Student: What surface of the target does this nanobody cover?

Tutor: The target is a helix-turn-helix domain-containing protein, and the nanobody covers a largely hydrophobic patch formed by a helix, the loop before it and neighboring strands. All structures and binding effects here are computed from structure predictions, not measured.

Student: The target sequence is: MQLIFNSREELERFIQNEIVDTSEALEILGCSRQNLNDLIKRGKIKPIKEMKRDRLFFKSDILARKEGR

The starting nanobody is: QLQLVESGGGLVQAGGSMRLSCAASGSSDFIYEGWHRQAPGKQRELVAAILGDITYYDDSVKGRFTISRDNTKNTVYLQMNSLKVEDTAVYYCARVALSGGIRFYWGQGTQVTVSS

Modelled complex:
């Protein structure tokens, strides 16, 4: 994926709109945490960062998975 | 509250090297560290970034610039090698933290001037 946000406003908009945590991802997908973990293990969704108690995802990756259920 | 301190800019001959530094004055879980630049009369552009565990470079700097992070110093660097006149710009450090909410931090900018 190519990151294209040159200006201050583009970066801020991208981060606010395109990055979701696990709770937000589960809400979008309408699935259990176990289902999300299975999708990650199977390589169907790739987190962009793992934090101590959470993961971060591109919202577009979550939406693409929801559409292909 | 949290401040970014940029350093390392200045004047350099074409073909030379320079390292920019961006130190944060406090602890935070950064999800983004990036260098953006703005040349006179041009729009600001992304140069290099670390987003989570992913590293990106603009095509114009690939192979010449390296972004890196030293967690012990809470500092992100931009190593610039094989500098060209067209690299002349003000370079801005951008860092984004996720700590009770999304917080955006921008440095004041540091001038890099590459002379022929």
């Amino acid at each position: 994926m190519q990151l294209i946000f040159n200006s201050r406003e583009e970066l801020e908009r991208f981060i606010q709109n395109e990055i979701v945590d696990t709770s937000e991802a589960l809400e979008i997908l309408g699935c259990s945490r176990q289902n999300l973990n299975d999708l990650i293990k199977r390589g169907k969704i790739k987190p962009i960062k793992e934090m101590k108690r959470d993961r971060l995802f591109f919202k577009s990756d979550i939406l693409a998975r929801k559409e292909g259920r | 509250q949290l401040q970014l301190v940029e350093s390392g800019g200045g004047l350099v001959q074409a073909g030379g090297s320079m390292r920019l530094s961006c130190a944060a004055s406090g602890s935070s879980d950064f999800i983004y560290e990036g260098w953006h630049r703005q040349a006179p009369g041009k729009q600001r552009e992304l140069v290099a970034a670390i987003l989570g565990d992913i590293t990106y470079y603009d095509d114009s700097v690939k192979g010449r610039f390296t972004i890196s992070r030293d967690n012990t110093k809470n500092t992100v660097y931009l190593q610039m090698n094989s500098l060209k006149v067209e690299d002349t710009a003000v370079y801005y450090c951008a860092r984004v933290a996720l700590s009770g909410g999304i917080r955006f931090y921008w440095g004041q900018g540091t001038q890099v001037t590459v002379s022929s």

With each chain numbered sequentially, rather than by an antibody scheme, what happens in step 1, the binder substitution Tyr32Lys?

Tutor: It is a predicted loss. Tyr32, in CDR1, rests against target Phe5 and Leu11, and the lysine variant cannot be placed with confidence. A charge probably suits these nonpolar neighbors poorly.

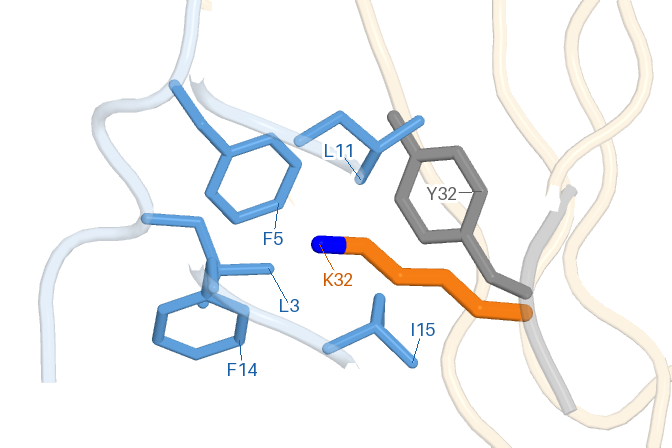
Tyr32Lys is laid onto the earlier pose, with the old side chain gray, the new one orange, and target Leu3, Phe5, Leu11, Phe14 and Ile15 blue. Throughout, dashed lines are the polar contacts of just the one model drawn; the discussion ignores those that don't recur across predictions.

Student: What about Tyr32Val in step 2?

Tutor: That is expected to hurt too, and no reliable pose emerges. Valine is nonpolar but much shorter than tyrosine, so hydrophobicity alone seems insufficient here.

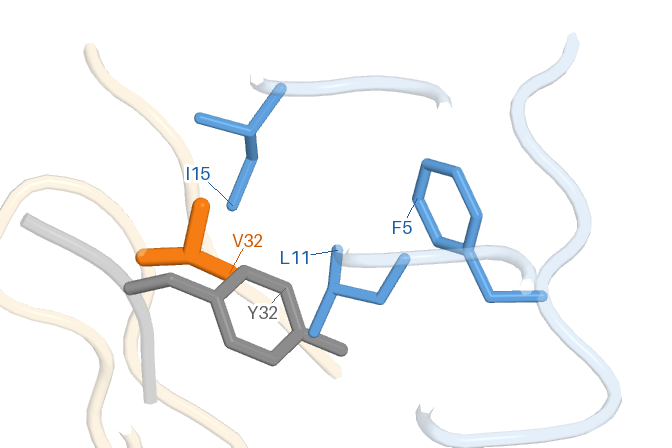
Tyr32Val is shown with target Phe5, Leu11 and Ile15.

Student: How does step 3, Phe104Arg, fare?

Tutor: It is predicted to destabilize the complex. Phe104, in CDR3, lies along the target helix against Glu12, Ile15 and Gln16. Arginine could in principle pair with that glutamate, but its placement is uncertain, and the ring's packing may matter more.

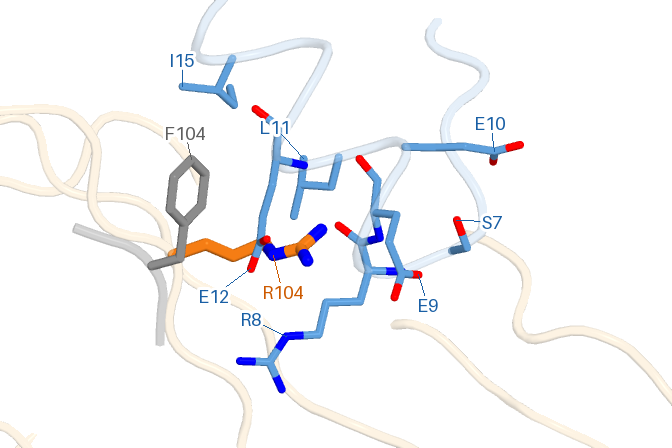
Phe104Arg is overlaid on the earlier pose beside target Ser7 through Glu12 and Ile15.

Student: Step 4 combines Phe30Ile and Leu51Tyr. What follows?

Tutor: A predicted loss, with no dependable arrangement. Phe30 in CDR1 only grazes target Lys49, whereas Leu51 in CDR2 nestles among target Leu3, Phe14 and Phe58. Tyrosine might crowd that spot, but the two effects cannot be separated.

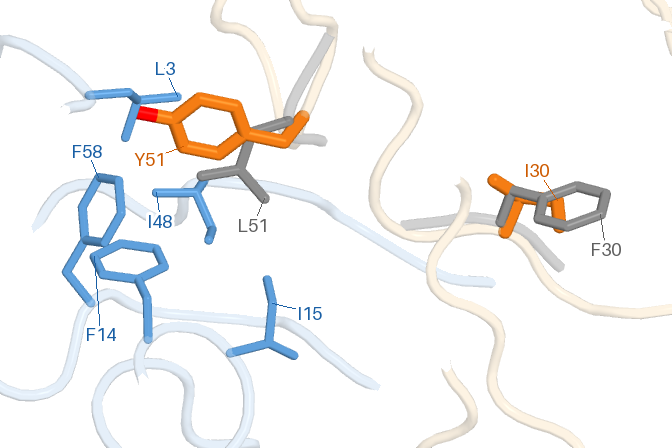
Leu51Tyr and Phe30Ile are laid onto the earlier pose with target Leu3, Phe14, Ile15, Ile48 and Phe58.

Student: And Tyr32Phe, step 5?

Tutor: Even this is expected to hurt. The ring stays and only the hydroxyl goes, yet the pose becomes uncertain. The hydroxyl may contribute, though the contacts do not show how. The starting design remains the current lead.

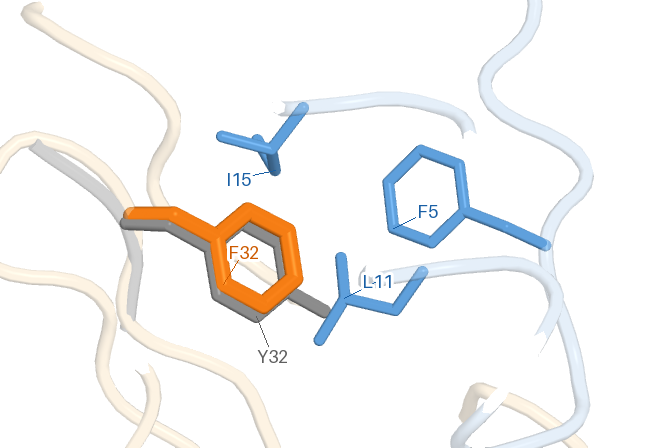
Tyr32Phe is overlaid on the earlier pose near target Phe5, Leu11 and Ile15.

Student: What do Tyr56Ile and Leu98Lys do in step 6?

Tutor: They give a predicted gain, and both enter the current lead. Ile56 in CDR2 keeps tyrosine's contact with target Leu3. In CDR3, Leu98 touches target Met51 and Leu56, while Lys98 instead meets target Asp21 and forms a salt bridge with target Glu24. Charge pairing may contribute, though neither substitution is isolated. Elsewhere, binder Tyr32 shifts from target Phe5 to Ile15, and the framework gains packing while losing its hydrogen bonds to target Asn6.

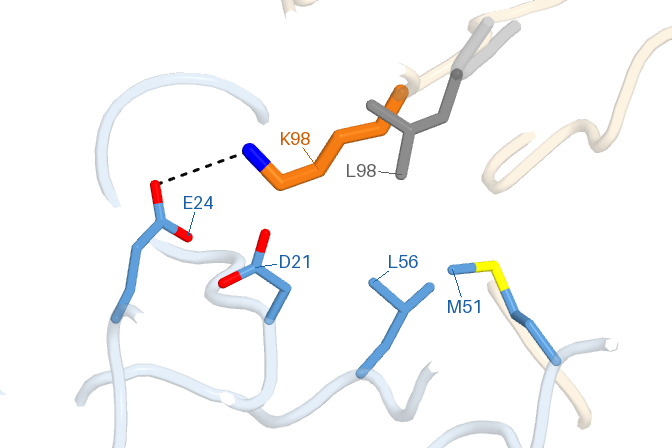
Leu98Lys is shown with target Asp21, Glu24, Met51 and Leu56.

Student: Step 7 pairs Gly52Arg with Ile102Gln. What is the result?

Tutor: A large predicted loss, without a trustworthy pose. Gly52 in CDR2 skims target Ile48 and Lys49, and Ile102 in CDR3 leans on target Ile15 and Gln16. Arginine could bring crowding and charge repulsion, while glutamine could weaken nonpolar packing. Either or both may be responsible.

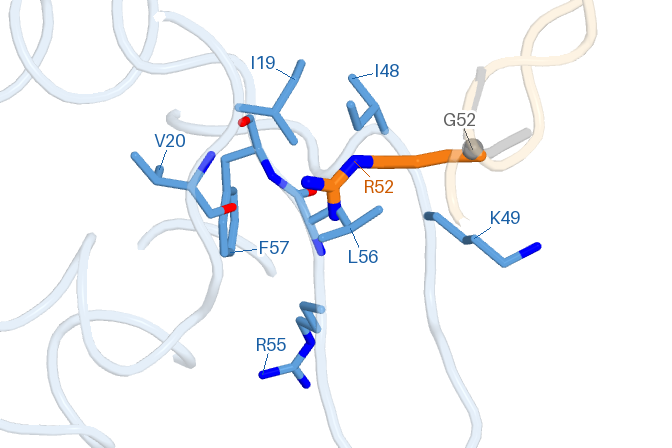
Gly52Arg is laid onto the earlier pose among target residues including Ile19, Ile48, Lys49 and Leu56.

Student: What about step 8, Thr55Leu?

Tutor: It is expected to help and is carried forward. Neither residue at this CDR2 position touches the target consistently, so the contacts do not explain the gain.

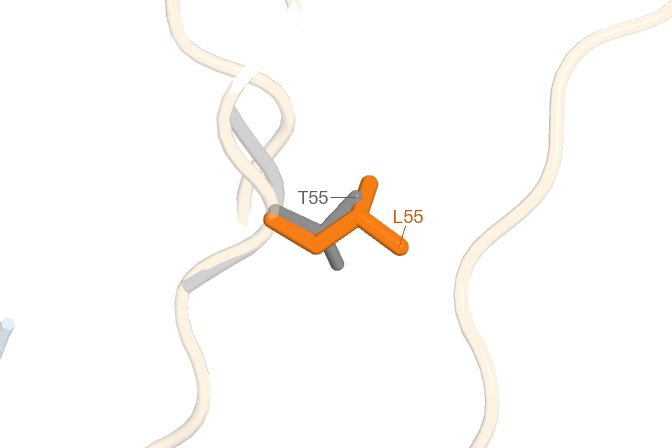
Thr55Leu is shown with no target residue close enough to draw.

Student: And Leu51Val in step 9?

Tutor: It is predicted to destabilize the complex greatly. In the current lead, Leu51 reaches target Phe14, Ile19 and Phe58, while the valine variant has no convincing placement. Shorter and branched nearer the backbone, valine probably fits this hydrophobic cluster less well.

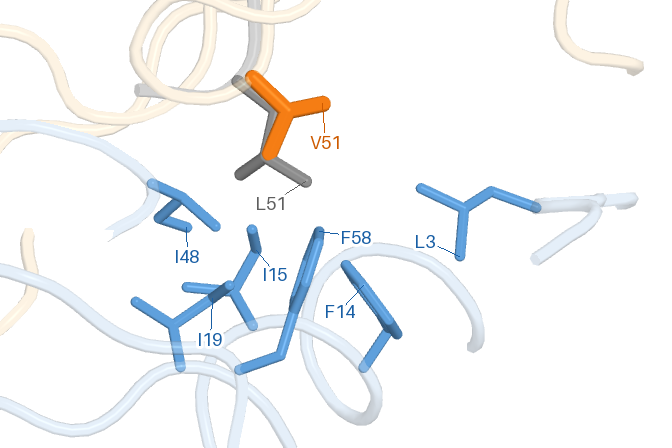
Leu51Val appears with target Leu3, Phe14, Ile15, Ile19, Ile48 and Phe58.

Student: How do Ile56Tyr and Phe104Val fare in step 10?

Tutor: They are expected to hurt badly, and the pose is unresolved. One restores the original tyrosine beside target Leu3; the other removes the ring covering target Glu12, Ile15 and Gln16. Step 3 makes that ring a plausible cause, but this pair cannot establish it.

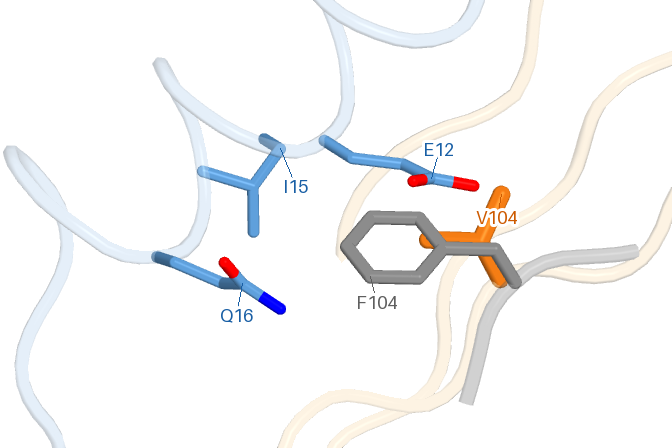
Phe104Val is shown beside target Glu12, Ile15 and Gln16.

Student: What does Gly52Ala do in step 11?

Tutor: It brings a predicted loss. Alanine makes fuller contact with target Ile48 than glycine does, but the shifts at binder Tyr32 and the framework from step 6 reverse. Perhaps even a methyl group nudges the binder into a less favorable seat.

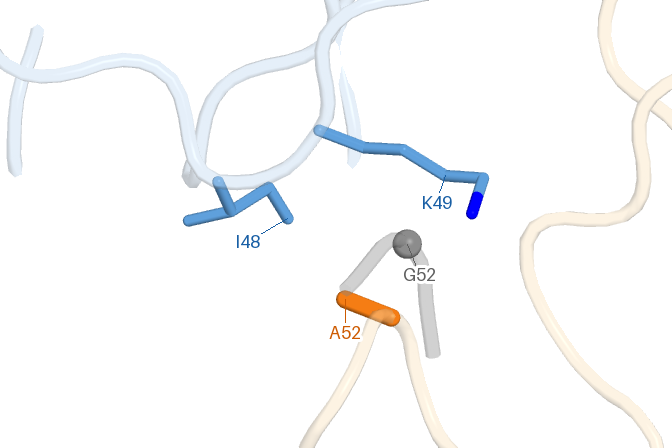
Gly52Ala appears with target Ile48 and Lys49.

Student: Step 12 is Ile102Phe. How does it compare?

Tutor: It is predicted to stabilize the complex and joins the current lead. Phe102 retains target Ile15 and Gln16 and adds Ile19, so the larger ring plausibly covers more hydrophobic surface. Binder Ile31 also picks up target Ile15 and Lys49, while binder Tyr32 returns from target Ile15 to Phe5 and some framework packing is lost.

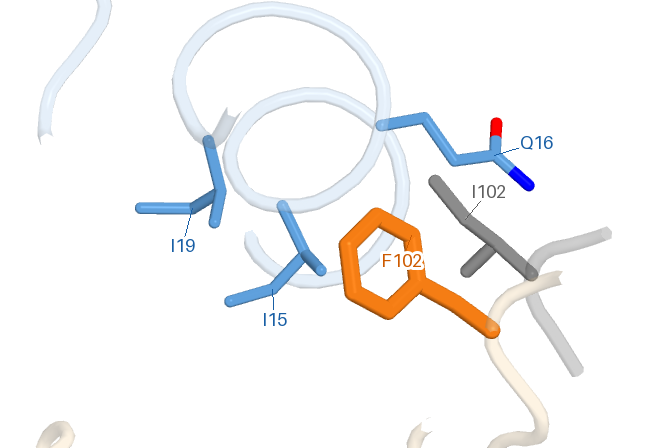
Ile102Phe is shown with target Ile15, Gln16 and Ile19.

Student: And step 13, Phe104His?

Tutor: The predicted loss is large, and the binder has no well-defined placement. Histidine is aromatic but smaller and more polar, suggesting that the patch around target Ile15 favors phenylalanine's broad nonpolar face.

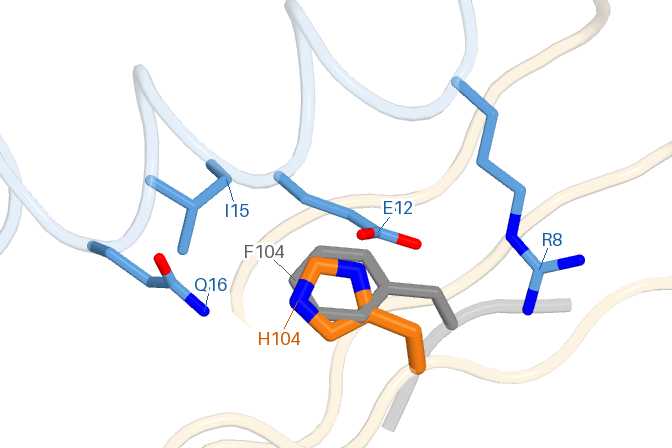
Phe104His appears beside target Arg8, Glu12, Ile15 and Gln16.

Student: What comes of Glu33Met in step 14?

Tutor: A predicted gain, so it is kept. Neither side chain at this CDR1 position makes lasting target contact, so the effect may be indirect. Binder Tyr32 moves from target Phe5 to Ile15, framework His36 exchanges target Asn6 for Leu11, and framework Gln43 meets that asparagine. These shifts do not clearly explain the gain.

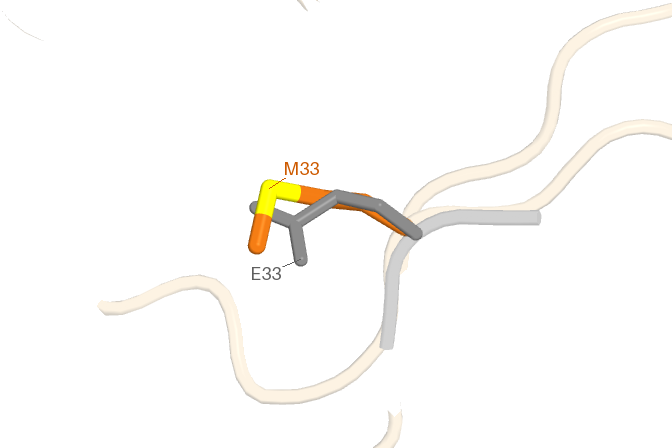
Glu33Met is shown with no target residue near enough to include.

Student: Step 15 combines Tyr32Leu and Phe102Leu. What happens?

Tutor: Together they are expected to hurt severely, leaving no credible pose. Binder Tyr32 covers target Leu11 and Ile15, and binder Phe102 covers target Ile15, Gln16 and Ile19. Leucines probably cannot match the rings' reach, though each one's share of the loss is unknown.

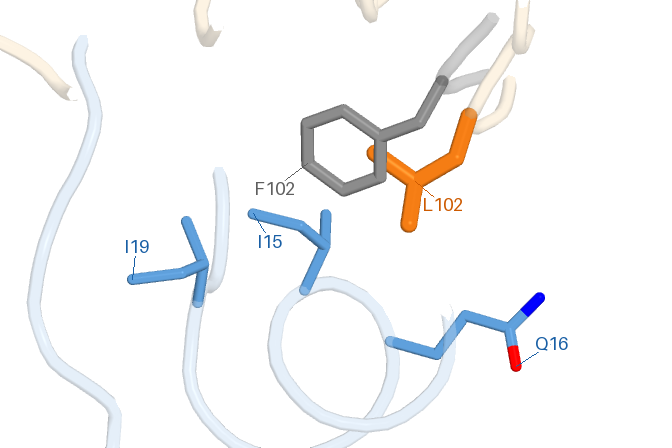
Phe102Leu is shown with target Ile15, Gln16 and Ile19.

Student: What about Asp53Asn with Val96Ile in step 16?

Tutor: The pair is predicted to destabilize the complex and is not kept. Asn53 in CDR2 preserves the backbone-to-backbone hydrogen bond with target Ile48, and Ile96 in CDR3 adds target Leu11 to valine's contact with Ile15. Binder Asp29 gains a salt bridge to target Lys49, but binder Ile31 and Tyr32 both lose target Ile15. The added contacts may come at the expense of more useful ones.

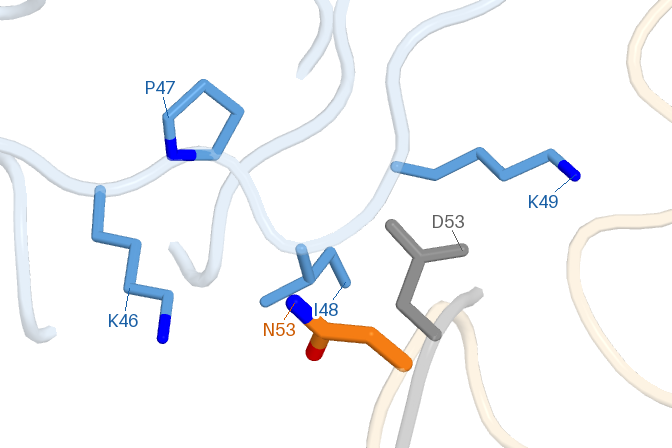
Asp53Asn appears with target Lys46, Pro47, Ile48 and Lys49.

Student: Which design is best overall?

Tutor: The one from step 14, a large predicted gain over the start, with a confidently modelled interface. It carries Glu33Met, Thr55Leu, Tyr56Ile, Leu98Lys and Ile102Phe.

Its sequence is: QLQLVESGGGLVQAGGSMRLSCAASGSSDFIYMGWHRQAPGKQRELVAAILGDILIYDDSVKGRFTISRDNTKNTVYLQMNSLKVEDTAVYYCARVAKSGGFRFYWGQGTQVTVSS

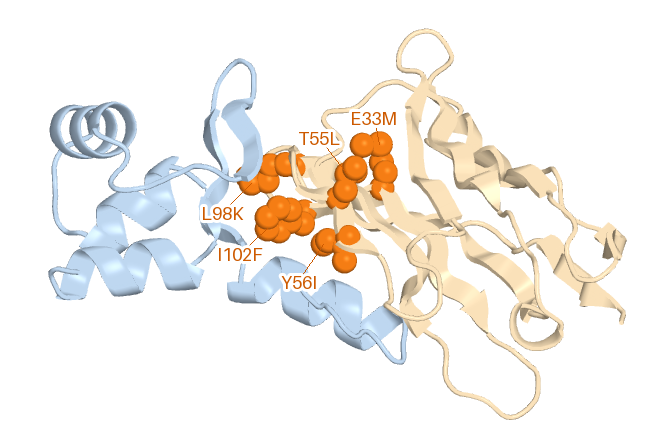
The whole final complex shows the target in pale blue and the binder in pale orange, with side chains that differ from the start as orange spheres.

Student: So what does this target want from a binder?

Tutor: The predictions favor large aromatic side chains along the target helix: binder Tyr32, Phe102 and Phe104 all converge on target Ile15. They also favor leucine at binder position 51, against target Phe14 and Phe58, followed by glycine. Framework His36, Leu46 and Trp106 extend the packing, although they are never varied.

At the edges, binder Ile56 and Lys98 are favored as a pair, with the isoleucine on target Leu3 and the lysine forming a salt bridge to target Asp21 in the final model. Binder Met33 and Leu55 are expected to help without steady target contact.

The predictions argue against replacing binder Tyr32, even with phenylalanine, putting polar or charged residues in place of Phe104, shortening Leu51, or adding a side chain at Gly52.